The target is a DUF1836 domain-containing protein from Muribaculaceae.

Target sequence: MSKTTVRKSLEQFDTAELRQLIFDLYAKSKEAKEILDFYAVPDIAKKLEEYKKPIAKEVWRYSRRAYRPRMQRIRSAIRKFTVLDPGDEAVGQLMVFTILEFCRMAADETLKDTTNEAVNKFFAETLTYLDSRMMLDEYEPQLAKAIREMNDFRYYSNPLKRHLSETLSRHLENRK

Starting minibinder sequence: MSDPQQELLNKFLQAQAQVEAAEEKLDREDAREDGDEVGEETEEALFSAIDYFAEQLPALISAA

Structure prediction before any mutation:
């Protein structure tokens, strides 16, 4: 679906027609409703707290006697928040919140290797996002502290702690 | 509603349906213990549909 085609289509409509389209879309599309509601009342702090709840619920999702977070659902939630255009600080805060929740949840728990890899990939992306926007220095102490406070297991290191620690160190070394 | 208005509405509703379908597919794959690496293509489709709203809806609002 071409965005150029949609823009040209808008030229043929008067204001009343455009308003009717918006009302119909508001009634029929959850994604459109979310954007329109935020456009009308852009309360960034409230919306950020609203998105933290389902992310935390997903991180702590307990199913079939284990923690089973779905990283792709978390990424989807963050993307839906990002498209509201709440500002880089709000998006960065949500990404950092997500990493901190994983550090807390996995402090004493072993996750599947594929889950550890997915969380670590997201962490690397978070570091790049923050750094490219001059925001990493603000959050780095908090992230480093959260990783240090994760526990190792009796007979082996905590795999997620190890991955996150290595990824943070590698990012900071390569900033130069 | 005119035919051009309905056509434009349907493009947005297609994107909405893509979001829902991709999320359902991710949920189905999670339920499988031997789950495949299906999320990358599905995630791309999901993000593309979400991005459609981000790119096109502000244009509609501004024109109104």
């Amino acid at each position: 679906m071409s965005k150029t085609t949609v823009r040209k289509s808008l030229e043929q409509f008067d204001t009343a027609e455009l308003r009717q389209l918006i009302f119909d879309l508001y009634a029929k599309s959850k994604e459109a409703k979310e954007i329109l509601d935020f456009y009308a009342v852009p309360d960034i702090a409230k919306k950020l707290e609203e998105y933290k709840k389902p992310i935390a619920k997903e991180v702590w999702r307990y199913s079939r006697r284990a923690y089973r977070p779905r990283m792709q659902r978390i990424r989807s939630a963050i993307r839906k928040f990002t498209v509201l255009d709440p500002g880089d600080e709000a998006v960065g805060q949500l990404m950092v919140f997500t990493i901190l929740e994983f550090c807390r949840m996995a402090a004493d728990e072993t996750l599947k290797d594929t889950t550890n890899e997915a969380v670590n990939k997201f962490f690397a992306e978070t570091l790049t996002y923050l750094d490219s926007r001059m925001m990493l220095d603000e959050y780095e102490p908090q992230l480093a502290k959260a990783i240090r406070e994760m526990n190792d297991f009796r007979y082996y290191s905590n795999p997620l702690k190890r991955h996150l620690s290595e990824t943070l160190s590698r990012h900071l070394e390569n900033r130069k | 509603m005119s035919d051009p208005q309905q056509e434009l509405l349907n493009k947005f509703l297609q994107a909405q349906a893509q979001v829902e379908a991709a999320e359902e597919k991710l949920d189905r794959e999670d339920a499988r213990e031997d789950g495949d690496e299906v999320g990358e293509e599905t995630e791309e489709a999901l993000f593309s549909a979400i991005d459609y709203f981000a790119e096109q809806l502000p244009a509609l609002i501004s024109a109104a």

All structures and binding effects described here are computed, and would need to be confirmed by experiment.

The first variant applies F12A/D27V/D30P/L57P to the starting design, the initial template. Binder Phe12 touches target Leu25, Asp27 and Asp30 pair with target arginines, and binder Leu57 meets target Ala32, Ile35 and Leu36. The modelled interface deteriorates sharply, and no reliable complex emerges. Lost salt bridges, reduced packing and prolines within both helices could all contribute.

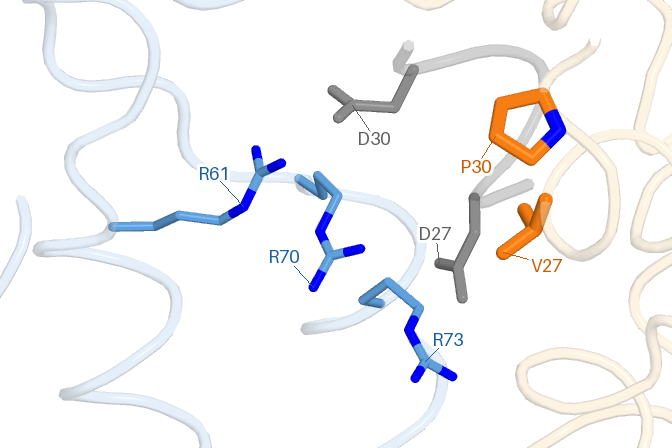
D27V/D30P overlaid on the template's pose, with old side chains gray, new ones orange, and target Arg61, Arg70 and Arg73 blue. Each close-up shows one of several predicted models, with close polar atoms joined by dashes; some don't hold up in repeat predictions, and the text doesn't count them.

In Q16N/A54G/E55A/L57V, the original Gln16 hydrogen-bonds to target Ser29 and the backbone of Lys30 and Glu31. Binder Ala54, Glu55 and Leu57 touch target Val83, Lys3 and the Ile35 patch, respectively. The calculation strongly disfavors the combination. Asn16 bonds to target Ser29 and Glu31 but loses the backbone interactions, perhaps because it is shorter, though its effect is not isolated.

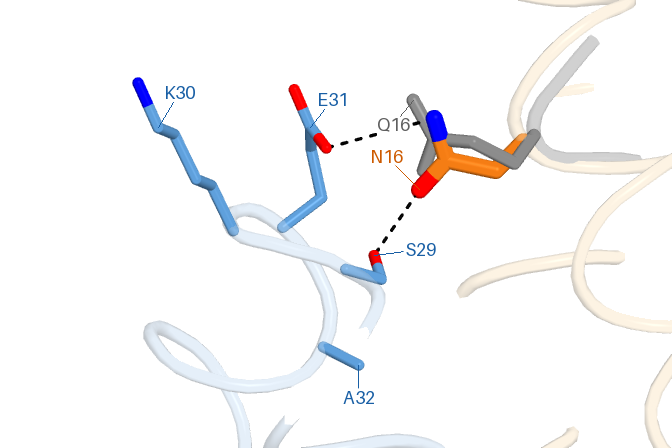
Q16N beside target Ser29, Lys30, Glu31 and Ala32.

Q5M/L26M/L57V/A59E alters both helices. Binder Gln5 contacts target Phe13, Glu17 and Leu21, Leu26 meets target Gln72, Leu57 covers the target's Ile35 patch, and Ala59 grazes target Arg7 and Leu10. This variant is predicted to improve binding and becomes the template. Met5 and Val57 keep their predecessors' packing partners, Met26 also reaches target Arg73, and Glu59 forms a salt bridge with target Arg7. Added packing and charge pairing may explain the gain, but no single change can be credited.

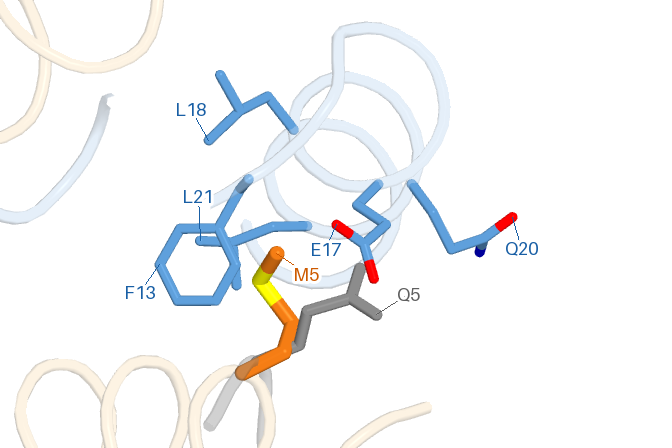
Q5M among target Phe13, Glu17 and Leu21.

P4W/M26V/D36T/E43N replaces Pro4 against target Phe13, Met26 against target Gln72 and Arg73, Asp36, which hydrogen-bonds to target Thr114, and the lightly engaged Glu43. Affinity is expected to fall steeply. The binder cannot be placed with confidence, so the cause remains unresolved.

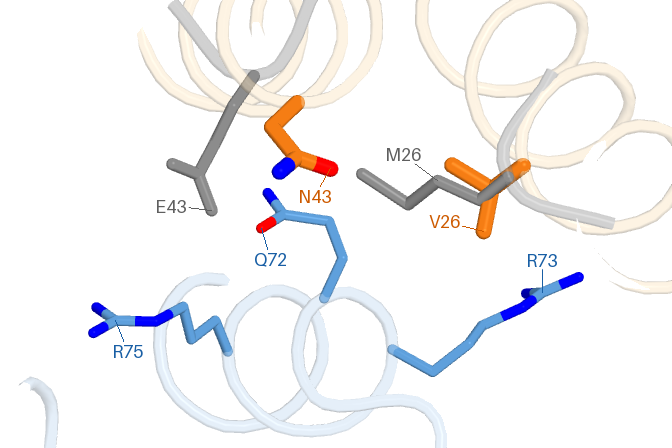
M26V/E43N with target Gln72, Arg73 and Arg75.

The next variant is M1Y/Q16E/V38Q/D51W. Binder Met1 skims target Asp24, Gln16 bonds around target Ser29, the Val38 backbone bonds to target Gln72, and Asp51 pairs with target Arg79. These changes are predicted to impair binding severely, leaving no dependable binding mode. Possible causes include the lost salt bridge and a new negative charge near target Glu31.

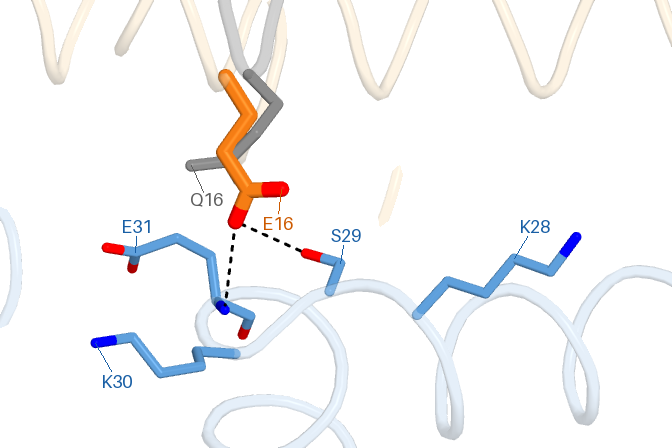
Q16E next to target Lys28, Ser29, Lys30 and Glu31.

D30E lengthens a binder residue that pairs with target Arg61, rests against Arg70 and makes a backbone hydrogen bond to Arg64. Predicted binding is essentially unchanged, and the template keeps Asp30. Glutamate makes the same contacts, suggesting that the flexible arginines accommodate either length.

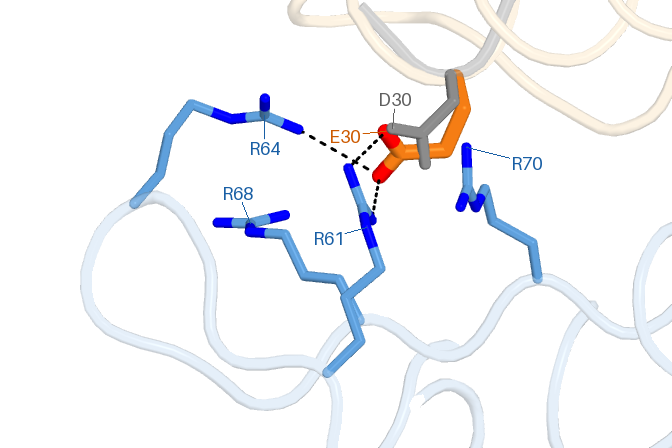
D30E amid target Arg61, Arg64, Arg68 and Arg70.

Q56L replaces a glutamine lying against target Val6. The change is heavily disfavored by the calculation. Leu56 still touches that valine, but the distant binder Gln16 loses its bonds to the target backbone, and binder Val19 leaves target Glu31. The local contact does not explain the result, which may reflect a shift in how the binder sits.

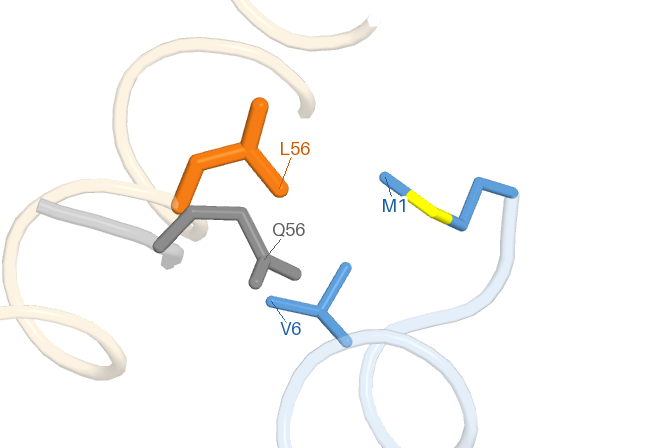
Q56L near target Met1 and Val6.

L9F/L13I/F53E/V57A concerns hydrophobic positions: Leu9 contacts target Leu21 and Leu25, Leu13 brushes target Lys28, Phe53 lies on target Glu31 and Ala32, and Val57 covers the target's Ile35 patch. A large reduction in affinity is expected, and the complex is poorly defined. Glu53 could repel target Glu31, while Ala57 probably leaves a gap.

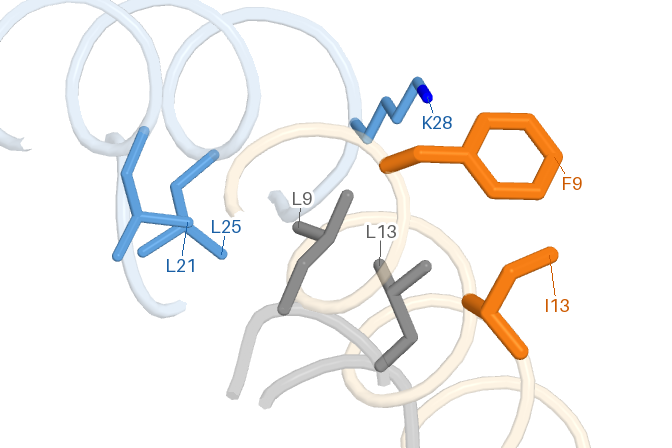
L9F/L13I superimposed on the template's pose, with target Leu21, Leu25 and Lys28.

With F12M/Q56L/L60F/A63S, the residues replaced are Phe12 on target Leu25, Gln56 on target Val6, Leu60 among target Leu10, Leu21 and Ile22, and Ala63 on target Leu10. The modelled interface deteriorates markedly. Phe60 trades target Ile22 for Val6 and Leu25, and binder Leu8 and Leu9 lose target Leu21. The ring may crowd this region, although Q56L alone already carries a large penalty.

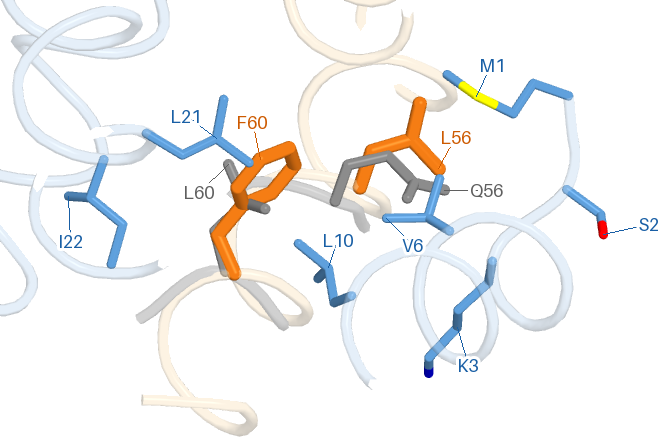
L60F/Q56L with target Val6, Leu10, Leu21 and Ile22.

M5Q/D27W/D51N/E55Y involves Met5 near target Phe13, Asp27 paired with target Arg70 and Arg73, Asp51 paired with target Arg79, and Glu55, which scarcely reaches target Met1. The calculation strongly disfavors this set and yields no trustworthy arrangement. Removing acids that face an arginine-rich surface is a plausible cause.

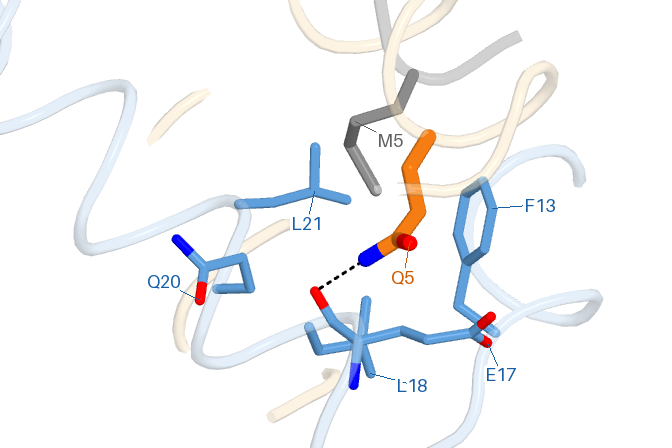
M5Q beside target Phe13, Glu17 and Leu21.

V19I enlarges a binder side chain that touches target Glu31. The computed effect is neutral, so Val19 stays. Isoleucine keeps the same partner, and its extra carbon apparently adds little.

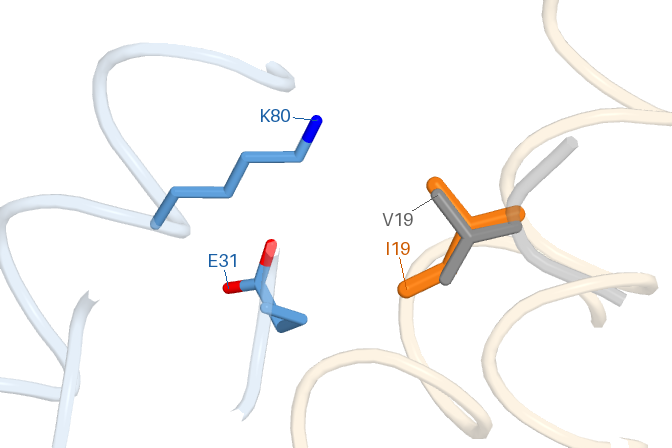
V19I with target Glu31 and Lys80.

D51Q puts a neutral amide in place of the acid paired with target Arg79. It is predicted to impair binding and is not retained. Gln51 hydrogen-bonds to the same arginine, which suggests that the charge provides something a hydrogen bond alone does not.

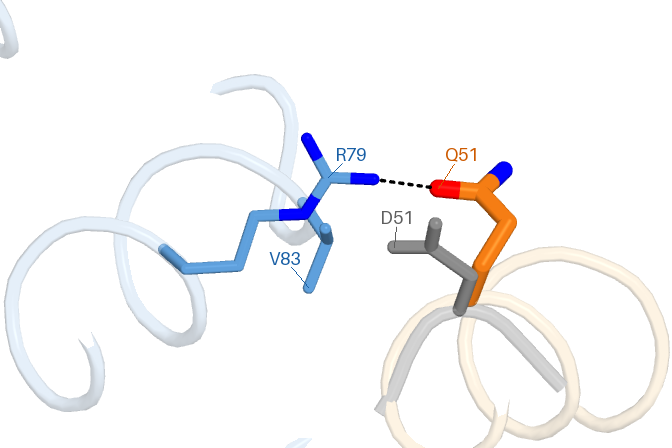
D51Q near target Arg79 and Val83.

A54G, now on its own, removes the methyl group that contacts target Val83. The modelled interface improves, and this variant becomes the template. Gly54 only grazes target Ile35 and Val83, while binder Leu13 gains contact with target Lys28. Glycine usually costs helix stability, but here it may let the surfaces settle together. Its earlier appearance in a disfavored combination shows how a group result can conceal a useful change.

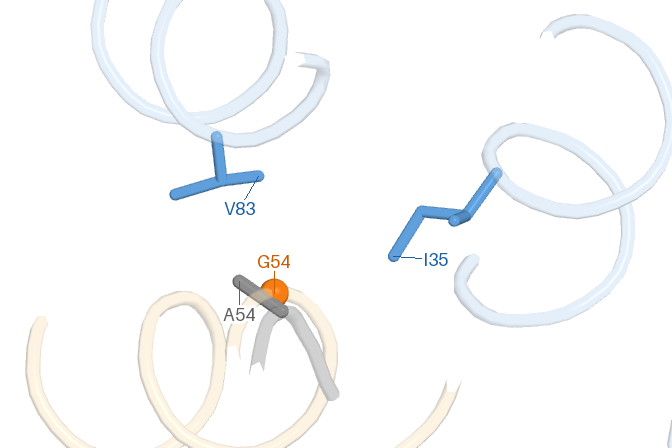
A54G opposite target Ile35 and Val83.

L60W introduces an indole where leucine meets target Leu10, Leu21 and Ile22. This is expected to reduce affinity greatly. Trp60 keeps those partners and adds target Leu25, but binder Leu8 and Leu9 lose target Leu21, and binder Pro58 loses target Tyr39. As with Phe60, extra bulk seems to displace neighboring packing.

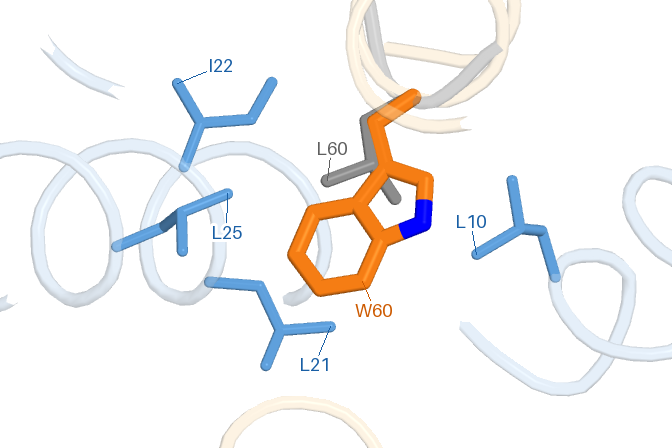
L60W among target Leu10, Leu21, Ile22 and Leu25.

M1L changes the binder's first residue, which lies against target Asp24. The calculation shows no clear preference, and the template stands. Leu1 touches target Gln20 instead, consistent with an adaptable chain end.

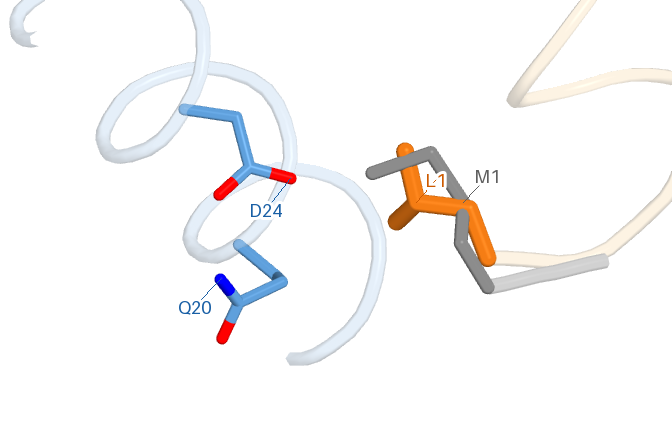
M1L with target Gln20 and Asp24.

M5Q/E37D/G54A/V57I combines two reversions with two conservative changes. Binder Met5 contacts target Phe13, Glu17 and Leu21, Glu37 touches target Gln72, and Gly54 and Val57 face the target's Ile35 region. Predicted binding is much impaired. Gln5 bonds to the backbone of target Glu17 but misses Leu21, and binder Pro58 leaves target Tyr39. Undoing the favorable Gly54 probably contributes, though the other changes may also matter.

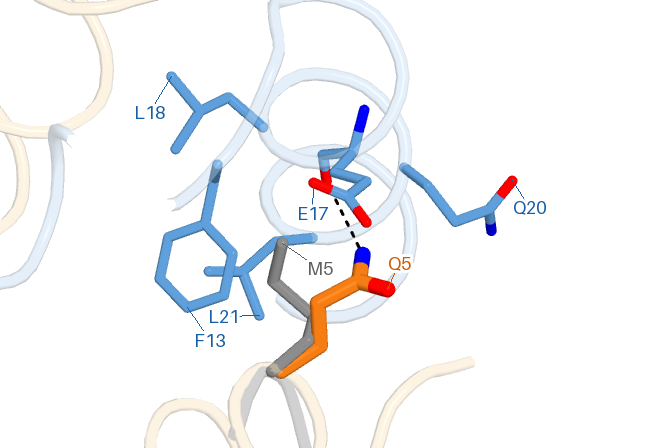
M5Q with target Phe13, Glu17, Leu18, Gln20 and Leu21.

L9I/Q16I/A31G/E43L replaces Leu9 on target Leu21 and Leu25, Gln16 bonded around target Ser29, Ala31 just reaching target Arg64, and Glu43 on target Gln72. The modelled interface deteriorates severely, and the binder's placement becomes uncertain. Isoleucine cannot make the side-chain hydrogen bonds of Gln16, a likely but unisolated cause.

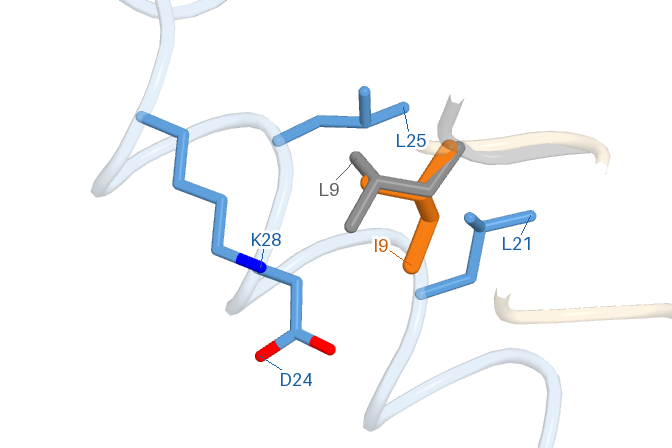
L9I near target Leu21, Asp24, Leu25 and Lys28.

The best design carries Q5M/L26M/A54G/L57V/A59E. The calculation strongly favors it over the start and predicts its interface with confidence.

Final sequence: MSDPMQELLNKFLQAQAQVEAAEEKMDREDAREDGDEVGEETEEALFSAIDYFGEQVPELISAA

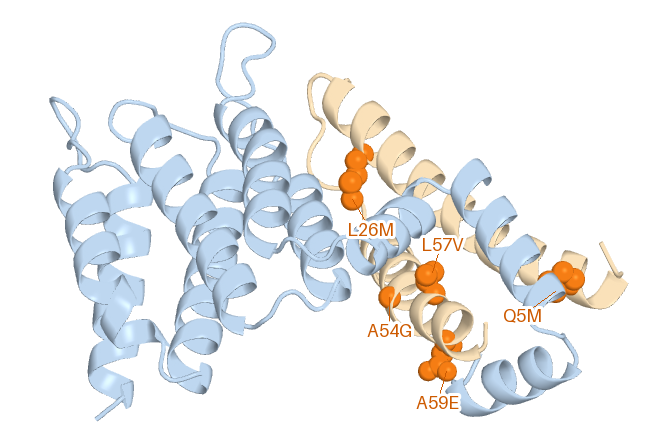
The final complex, with the target pale blue, the binder pale orange and side chains that differ from the start as orange spheres.

The predictions favor a binder that covers the target's hydrophobic surface with closely fitted side chains. Binder Met5, Leu8, Leu9, Phe12 and Leu60 cover the region around target Leu21 and Leu25, while binder Phe53, Val57 and Ile61 follow the target helix from Glu31 to Tyr39. Leucine is preferred to tryptophan at binder position 60, glycine to alanine at 54, and glutamine to leucine at 56, so extra bulk or hydrophobicity is best avoided there. Positions 1 and 19 tolerate the conservative changes tried.

Opposite the target's basic residues, the predictions favor acids: Asp27 for target Arg70 and Arg73, aspartate or glutamate at 30 for target Arg61, Asp51 for target Arg79, and Glu59 for target Lys3 and Arg7. Only at position 51 is the value of the charge tested alone. Binder Gln16 appears worth keeping for its hydrogen bonds to target Ser29 and the adjoining backbone. That inference rests on combined changes, as does the case against new prolines within the helices and against acids facing target Glu31.